# Side-chain replacements in a minibinder for a tetratricopeptide repeat protein

The surface covered by this binder was largely helical, with aromatic side chains set among small residues and asparagines. It belonged to a tetratricopeptide repeat protein from an unclassified Chryseobacterium, and the sequence shown may be one domain of that protein. All structures and binding effects described here were computed, not measured.

Target: MGRIYFEQLKNYELAKQYFDEAMLCDITNINIPQFYIGCLIANEDFTEAEKLIKYTLKMKGIDKSNIWFYRSLLSEKRGSYMNALKFLKHAEKYCFNSHSLDIVKNRKKFVKSKINKKSKEKRQAI

Starting binder, 73 residues: SDLMNSKSAKDMVKMLYYILKKVGLDYTIKEVEDMFEEVVKEVIKSSGGYDESPDVILAEAFVKFLKKIDKLQ

At the outset, the binder's helix 1 placed M12 and M15 against an aromatic patch formed by target Y18, F19 and F35. Helix 3 ran from target F69 and Y70, past G38 and C39, to N11. Each step was compared with the parent sequence, meaning the best design up to that point. Replacements always refer to binder residues.

## Step 1. D11E

D11, in helix 1, rested on target I30. With D11E, predicted binding was much stronger, and the variant became the parent sequence.

E11 itself only grazed target F35, but the binder shifted. S8 reached F35, F62 traded F35 for target C39, and loop residue E52 formed a salt bridge with target R107. The benefit probably came from this repositioning more than from the glutamate's own contact.

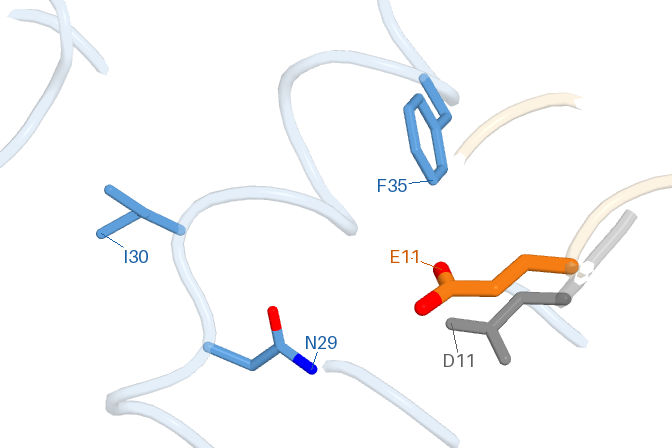
D11E near target N29, I30 and F35, with the old side chain gray, the new one orange and target residues blue. The close-ups each come from a single predicted structure, whose polar contacts are dashed; the description keeps to bonds found in a majority of the models.

## Step 2. S53M+A59W+D70Q

Loop residue S53 touched target F69. In helix 3, A59 lay against target G38 and C39, while D70 touched target K10 and hydrogen-bonded to N11, including its backbone. The variant underperformed by a wide margin in silico.

No reliable binding arrangement emerged. Tryptophan may have been too large where alanine fitted close to the target helix, although its effect was not isolated.

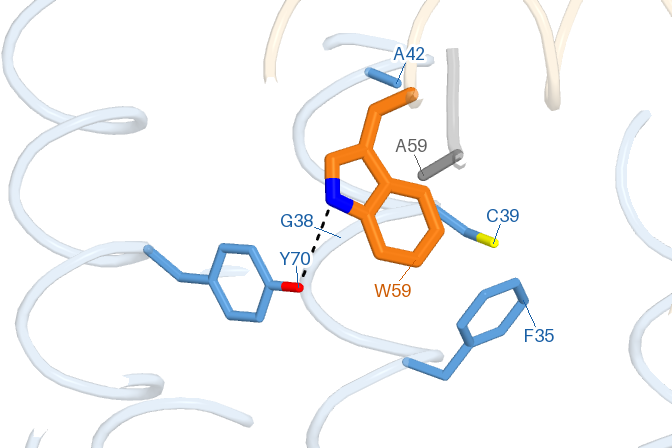
A59W beside target F35, G38, C39, A42 and Y70.

## Step 3. I19F

I19, in helix 1, contacted target N11 and A15. Replacing it with phenylalanine made predicted binding much weaker.

The ring retained only the A15 contact. Both side chains are hydrophobic, so shape was the likely problem: branched isoleucine seemed to fit where a larger, flat ring did not.

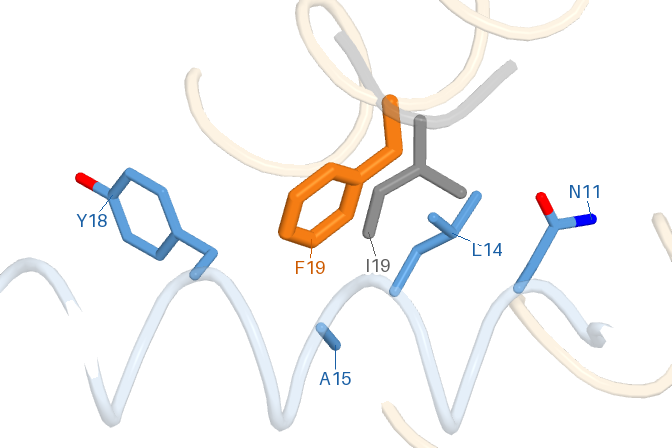
I19F near target N11, L14, A15 and Y18.

## Step 4. E11D+E52F+E60K

E11 brushed target F35, E52 paired with R107, and helix 3 residue E60 lightly touched A42 and K77. Together, the replacements greatly weakened predicted binding.

D11 grazed target N29, F52 grazed I103 and K60 grazed A42. The salt bridge was gone, as were the contacts of S8 with target F35 and V63 with target Y12. Reversing step 1 plausibly accounted for part of the decline.

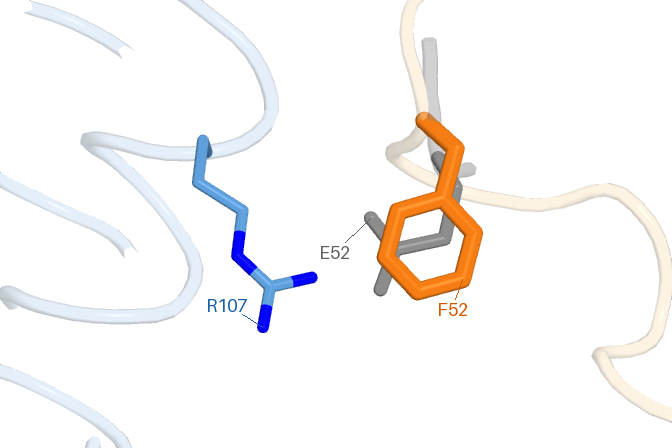
E52F beside target R107.

## Step 5. V23Y+F62V+D70I

V23, in helix 1, skimmed target N11 and L14. F62, in helix 3, sat against target A15, F19 and C39, and D70 engaged K10 and N11. This combination heavily underperformed the parent sequence in silico.

The complex could not be modelled with confidence. Valine offers less packing surface than phenylalanine, and isoleucine lacks aspartate's hydrogen-bonding group. Either loss, or the added bulk at 23, could have been responsible.

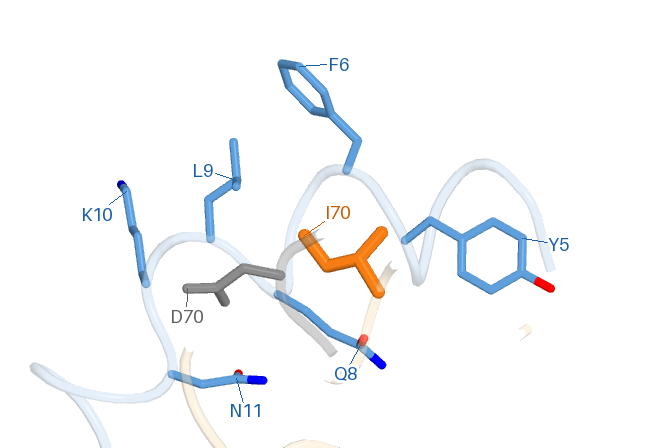
D70I near target Y5, F6, Q8, L9, K10 and N11.

## Step 6. D70E

D70 touched target K10 and made both backbone and side-chain hydrogen bonds to N11. Predicted binding was weaker with glutamate.

E70 touched both residues but kept only the backbone bond, and binder I69 lost contact with N11. Since the charge was unchanged, the extra methylene probably put the carboxylate in the wrong place to make both bonds.

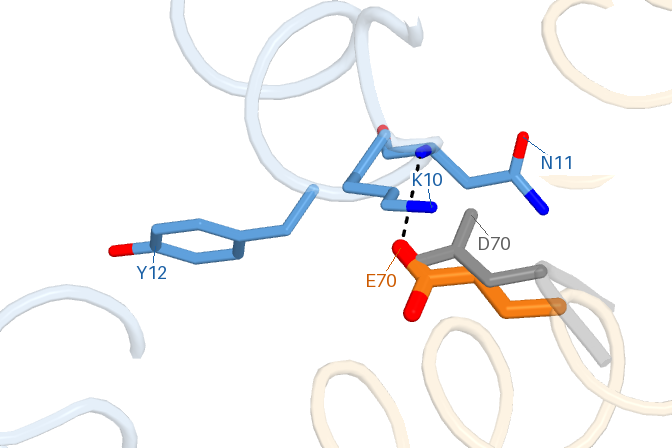
D70E beside target K10, N11 and Y12.

## Step 7. S53I+D55V+E60H

S53 contacted target F69, while D55, in helix 3, lightly touched N66 and Y70. E60 grazed target A42 and K77. In silico, the variant underperformed severely.

All three new residues found packing partners on the target: I53 on N66 and F69, V55 on F35 and Y70, and H60 on A42. However, I19 lost target A15 and V63 lost N43. The new packing may have come at the expense of the fit elsewhere.

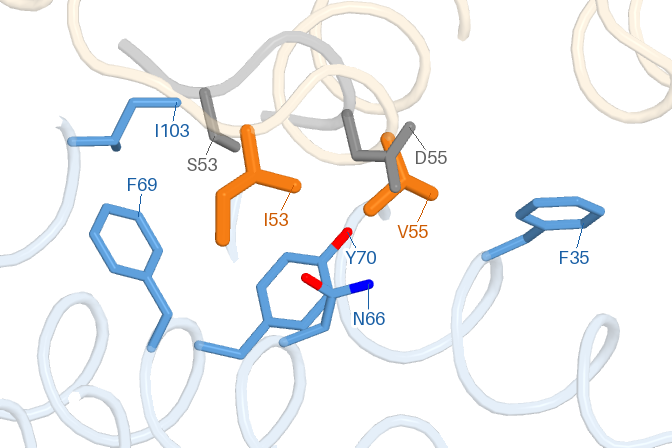
S53I and D55V near target F35, N66, F69, Y70 and I103.

## Step 8. M15L+E52N+Q73R

M15 lay on target Y18 and F19, E52 paired with R107, and the terminal Q73 hydrogen-bonded to N11. Predicted binding became much weaker.

L15 kept both aromatic partners, but N52 merely brushed target I103 and R107, and R73 made no lasting contact. D70 lost its bond to the N11 backbone, while S8 and V63 each lost an aromatic partner. Weakening polar contacts at both ends of the interface was a possible cause.

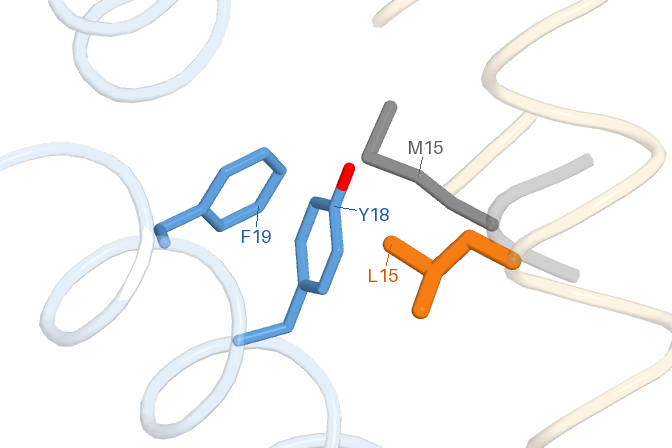
M15L against target Y18 and F19.

## Step 9. K67Y

K67, in helix 3, donated a hydrogen bond to target N43. The tyrosine variant underperformed sharply in silico.

Its placement on the target was too uncertain to assign contacts. A rigid ring may have been unable to follow the path by which flexible lysine reached N43.

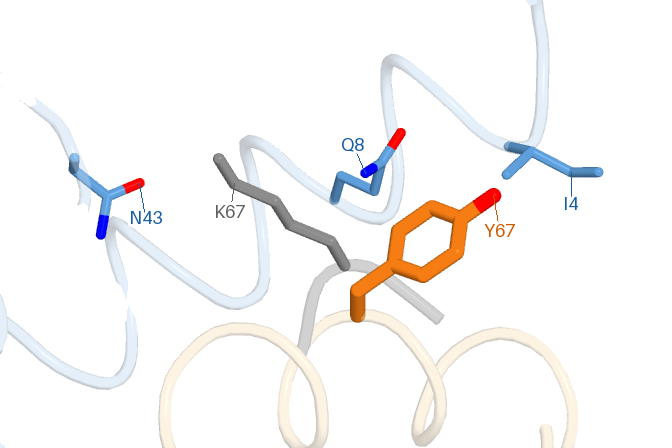
K67Y near target I4, Q8 and N43.

## Step 10. E60R

E60 made only glancing contact with target A42 and K77. Reversing its charge left predicted binding about the same, and the parent sequence was retained.

R60 still grazed A42, consistent with a peripheral position. The E52 salt bridge to target R107 disappeared without an evident penalty, suggesting that it was not essential.

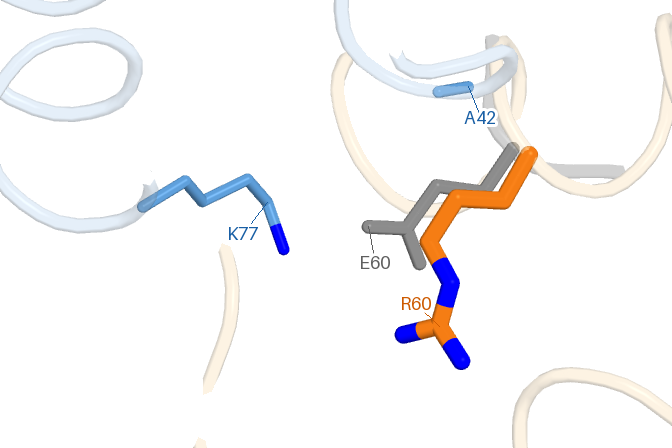
E60R near target A42 and K77.

## Step 11. S8G

S8, in helix 1, touched target F35. The glycine variant performed comparably in silico and was not carried forward.

G8 had no persistent target contact, and binder I69 lost target N11. The serine's contact therefore seemed to have accompanied the gain in step 1 without being needed for it.

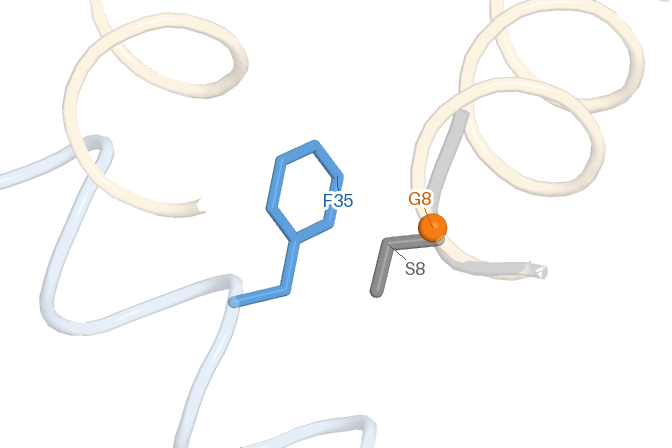
S8G beside target F35.

## Step 12. S53D

S53 sat against the ring of target F69. With aspartate there, predicted binding was weaker.

D53 kept F69 and added target I103. Both are nonpolar, so the carboxylate probably gave up water without finding a compensating partner. It also added charge to a binder segment already carrying D51, E52 and D55.

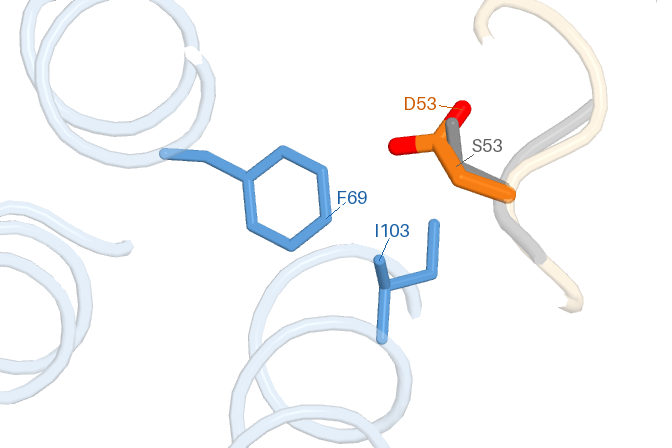
S53D beside target F69 and I103.

## Step 13. M12F+M15L+V63H

M12 contacted target F35, and M15 contacted Y18 and F19. V63, in helix 3, nestled among target Y12, C39, A42 and N43. The three replacements produced much weaker predicted binding.

No dependable model of the complex resulted. A larger, polar histidine may have crowded the valine's site, but replacing both flexible methionines could also have mattered.

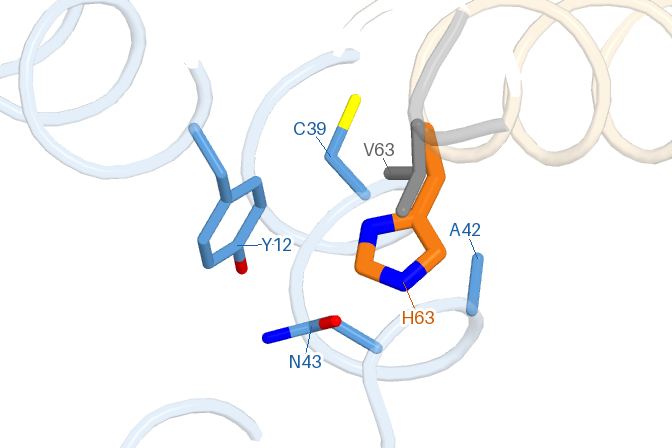
V63H, with the variant laid onto the earlier design's pose, among target Y12, C39, A42 and N43.

## Step 14. Y18A+S53N+A61G

Binder Y18, in helix 1, lay against the target's own Y18. S53 touched target F69, and A61, in helix 3, had no consistent target contact. The variant outperformed the parent sequence in silico and took its place, carrying all three replacements forward.

Neither A18 nor G61 held a target contact. N53 kept F69 and hydrogen-bonded to target N66, while D55 gained hydrogen bonds to Q34 and N66. A neutral amide may have suited this site better than the charged aspartate of step 12, though no replacement could be credited individually.

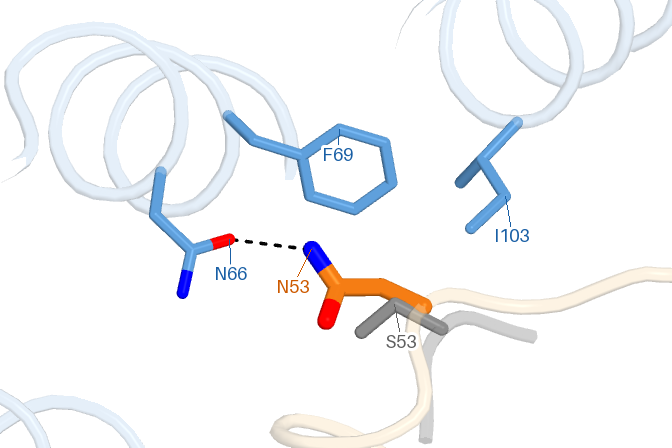
S53N near target N66, F69 and I103.

## Step 15. I19V+E52D+D70N

I19 now contacted target N11, L14 and A15. E52 paired with R107, and D70 held K10 and N11. Against the new parent sequence, the variant underperformed in silico.

V19 only brushed target N11, whereas D52 preserved the salt bridge and touched I103. N70 turned to target E7 and bonded to the I4 backbone. Q73 lost its bond to N11, and V63 lost target Y12. Several new contacts elsewhere apparently failed to offset the looser hold around N11.

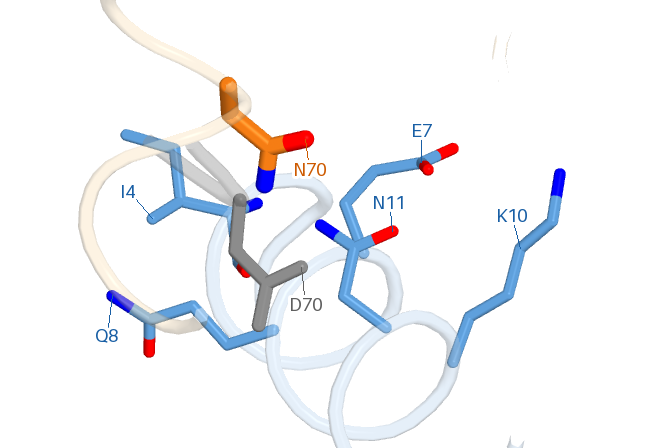
D70N near target I4, E7, Q8, K10 and N11.

## Step 16. V56A+E60P+V63L

V56, in helix 3, sat against target F69, Y70 and L73. E60 grazed A42, and V63 contacted Y12, C39, A42 and N43. Predicted binding was far weaker after the replacements.

A56 scarcely reached the valine's partners, P60 grazed A42, and L63 lost C39. Hydrogen bonds from D55 to target Q34 and from K67 to N43 disappeared. Poorer packing and a proline within the helix were both plausible causes.

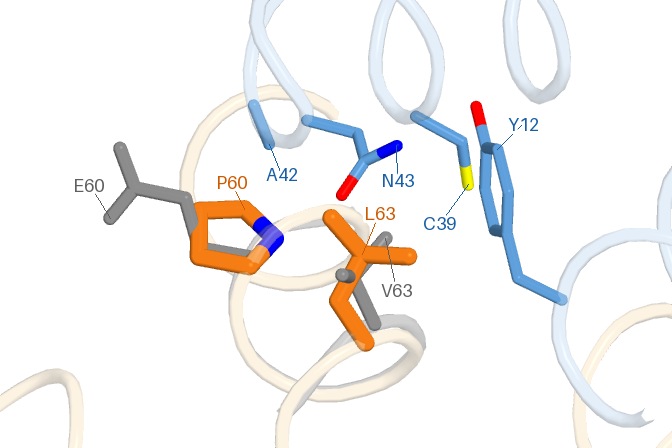
V63L and E60P near target Y12, C39, A42 and N43.

## Step 17. A59S

A59 lay against target G38 and C39. Serine left predicted binding essentially unchanged, so the parent sequence stood.

S59 kept both contacts, suggesting room for a small hydroxyl. Target F35 gained binder F62 as a partner while losing S8 and E11.

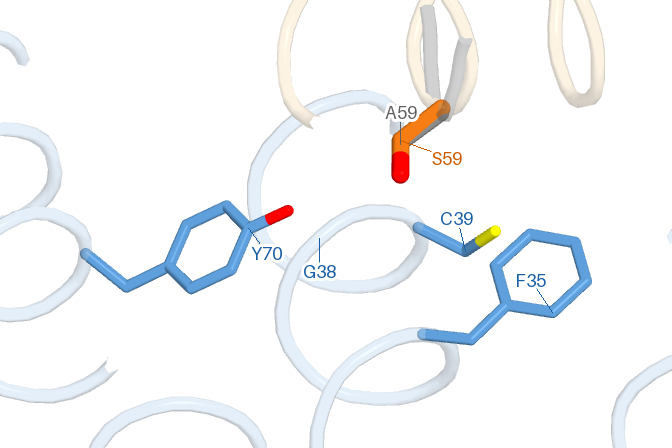
A59S beside target F35, G38, C39 and Y70.

## Step 18. V23L+A59S+D70Q

V23 skimmed target N11 and L14, A59 touched G38 and C39, and D70 engaged K10 and N11. This set of replacements weakened predicted binding.

L23 grazed only N11, and S59 behaved as before. Q70 kept only the bond to the N11 backbone, although binder L66 gained a backbone bond to that residue. Because A59S alone was neutral, the other replacements were likelier causes, and Q70 echoed the longer side chain of step 6.

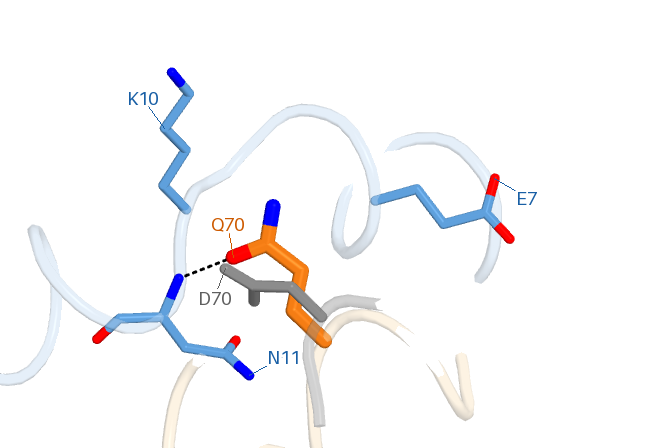
D70Q near target E7, K10 and N11.

## The resulting design

The best design was that of step 14, carrying D11E+Y18A+S53N+A61G. It far outperformed the starting binder in silico, and its interface was predicted with confidence.

Final binder: SDLMNSKSAKEMVKMLYAILKKVGLDYTIKEVEDMFEEVVKEVIKSSGGYDENPDVILAEGFVKFLKKIDKLQ

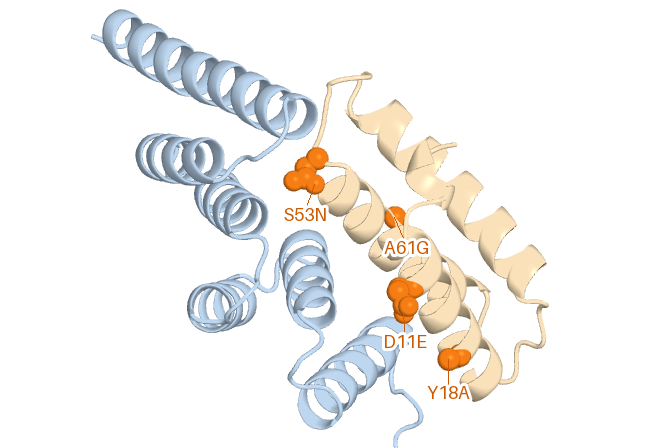
The final complex, with the target pale blue, the binder pale orange and side chains that differ from the start shown as orange spheres.

## What the target favored

The predictions favored a closely fitted hydrophobic center. Binder M12, M15 and F62 covered the target's Y18, F19 and F35 patch, V56 met F69, Y70 and L73, and V63 sat between Y12 and A42. These binder residues were changed only in combinations, so their individual importance remained uncertain. Single replacements supported isoleucine over phenylalanine at 19 and showed that either alanine or serine could face target G38 and C39 from position 59.

Among polar positions, the predictions favored glutamate over aspartate at 11, the shorter aspartate at 70 for target N11, and lysine at 67 for N43. The best design also used N53 and D55 to bond with target N66 and Q34, while E52 paired with R107. Positions 8 and 60 tolerated the single replacements tried.

The computed results argued against aromatic rings at 19 or 67, aspartate at 53 and a longer side chain at 70. With less certainty, they also discouraged extra bulk at 59 or 63, smaller residues at 56 or 62, and proline within helix 3.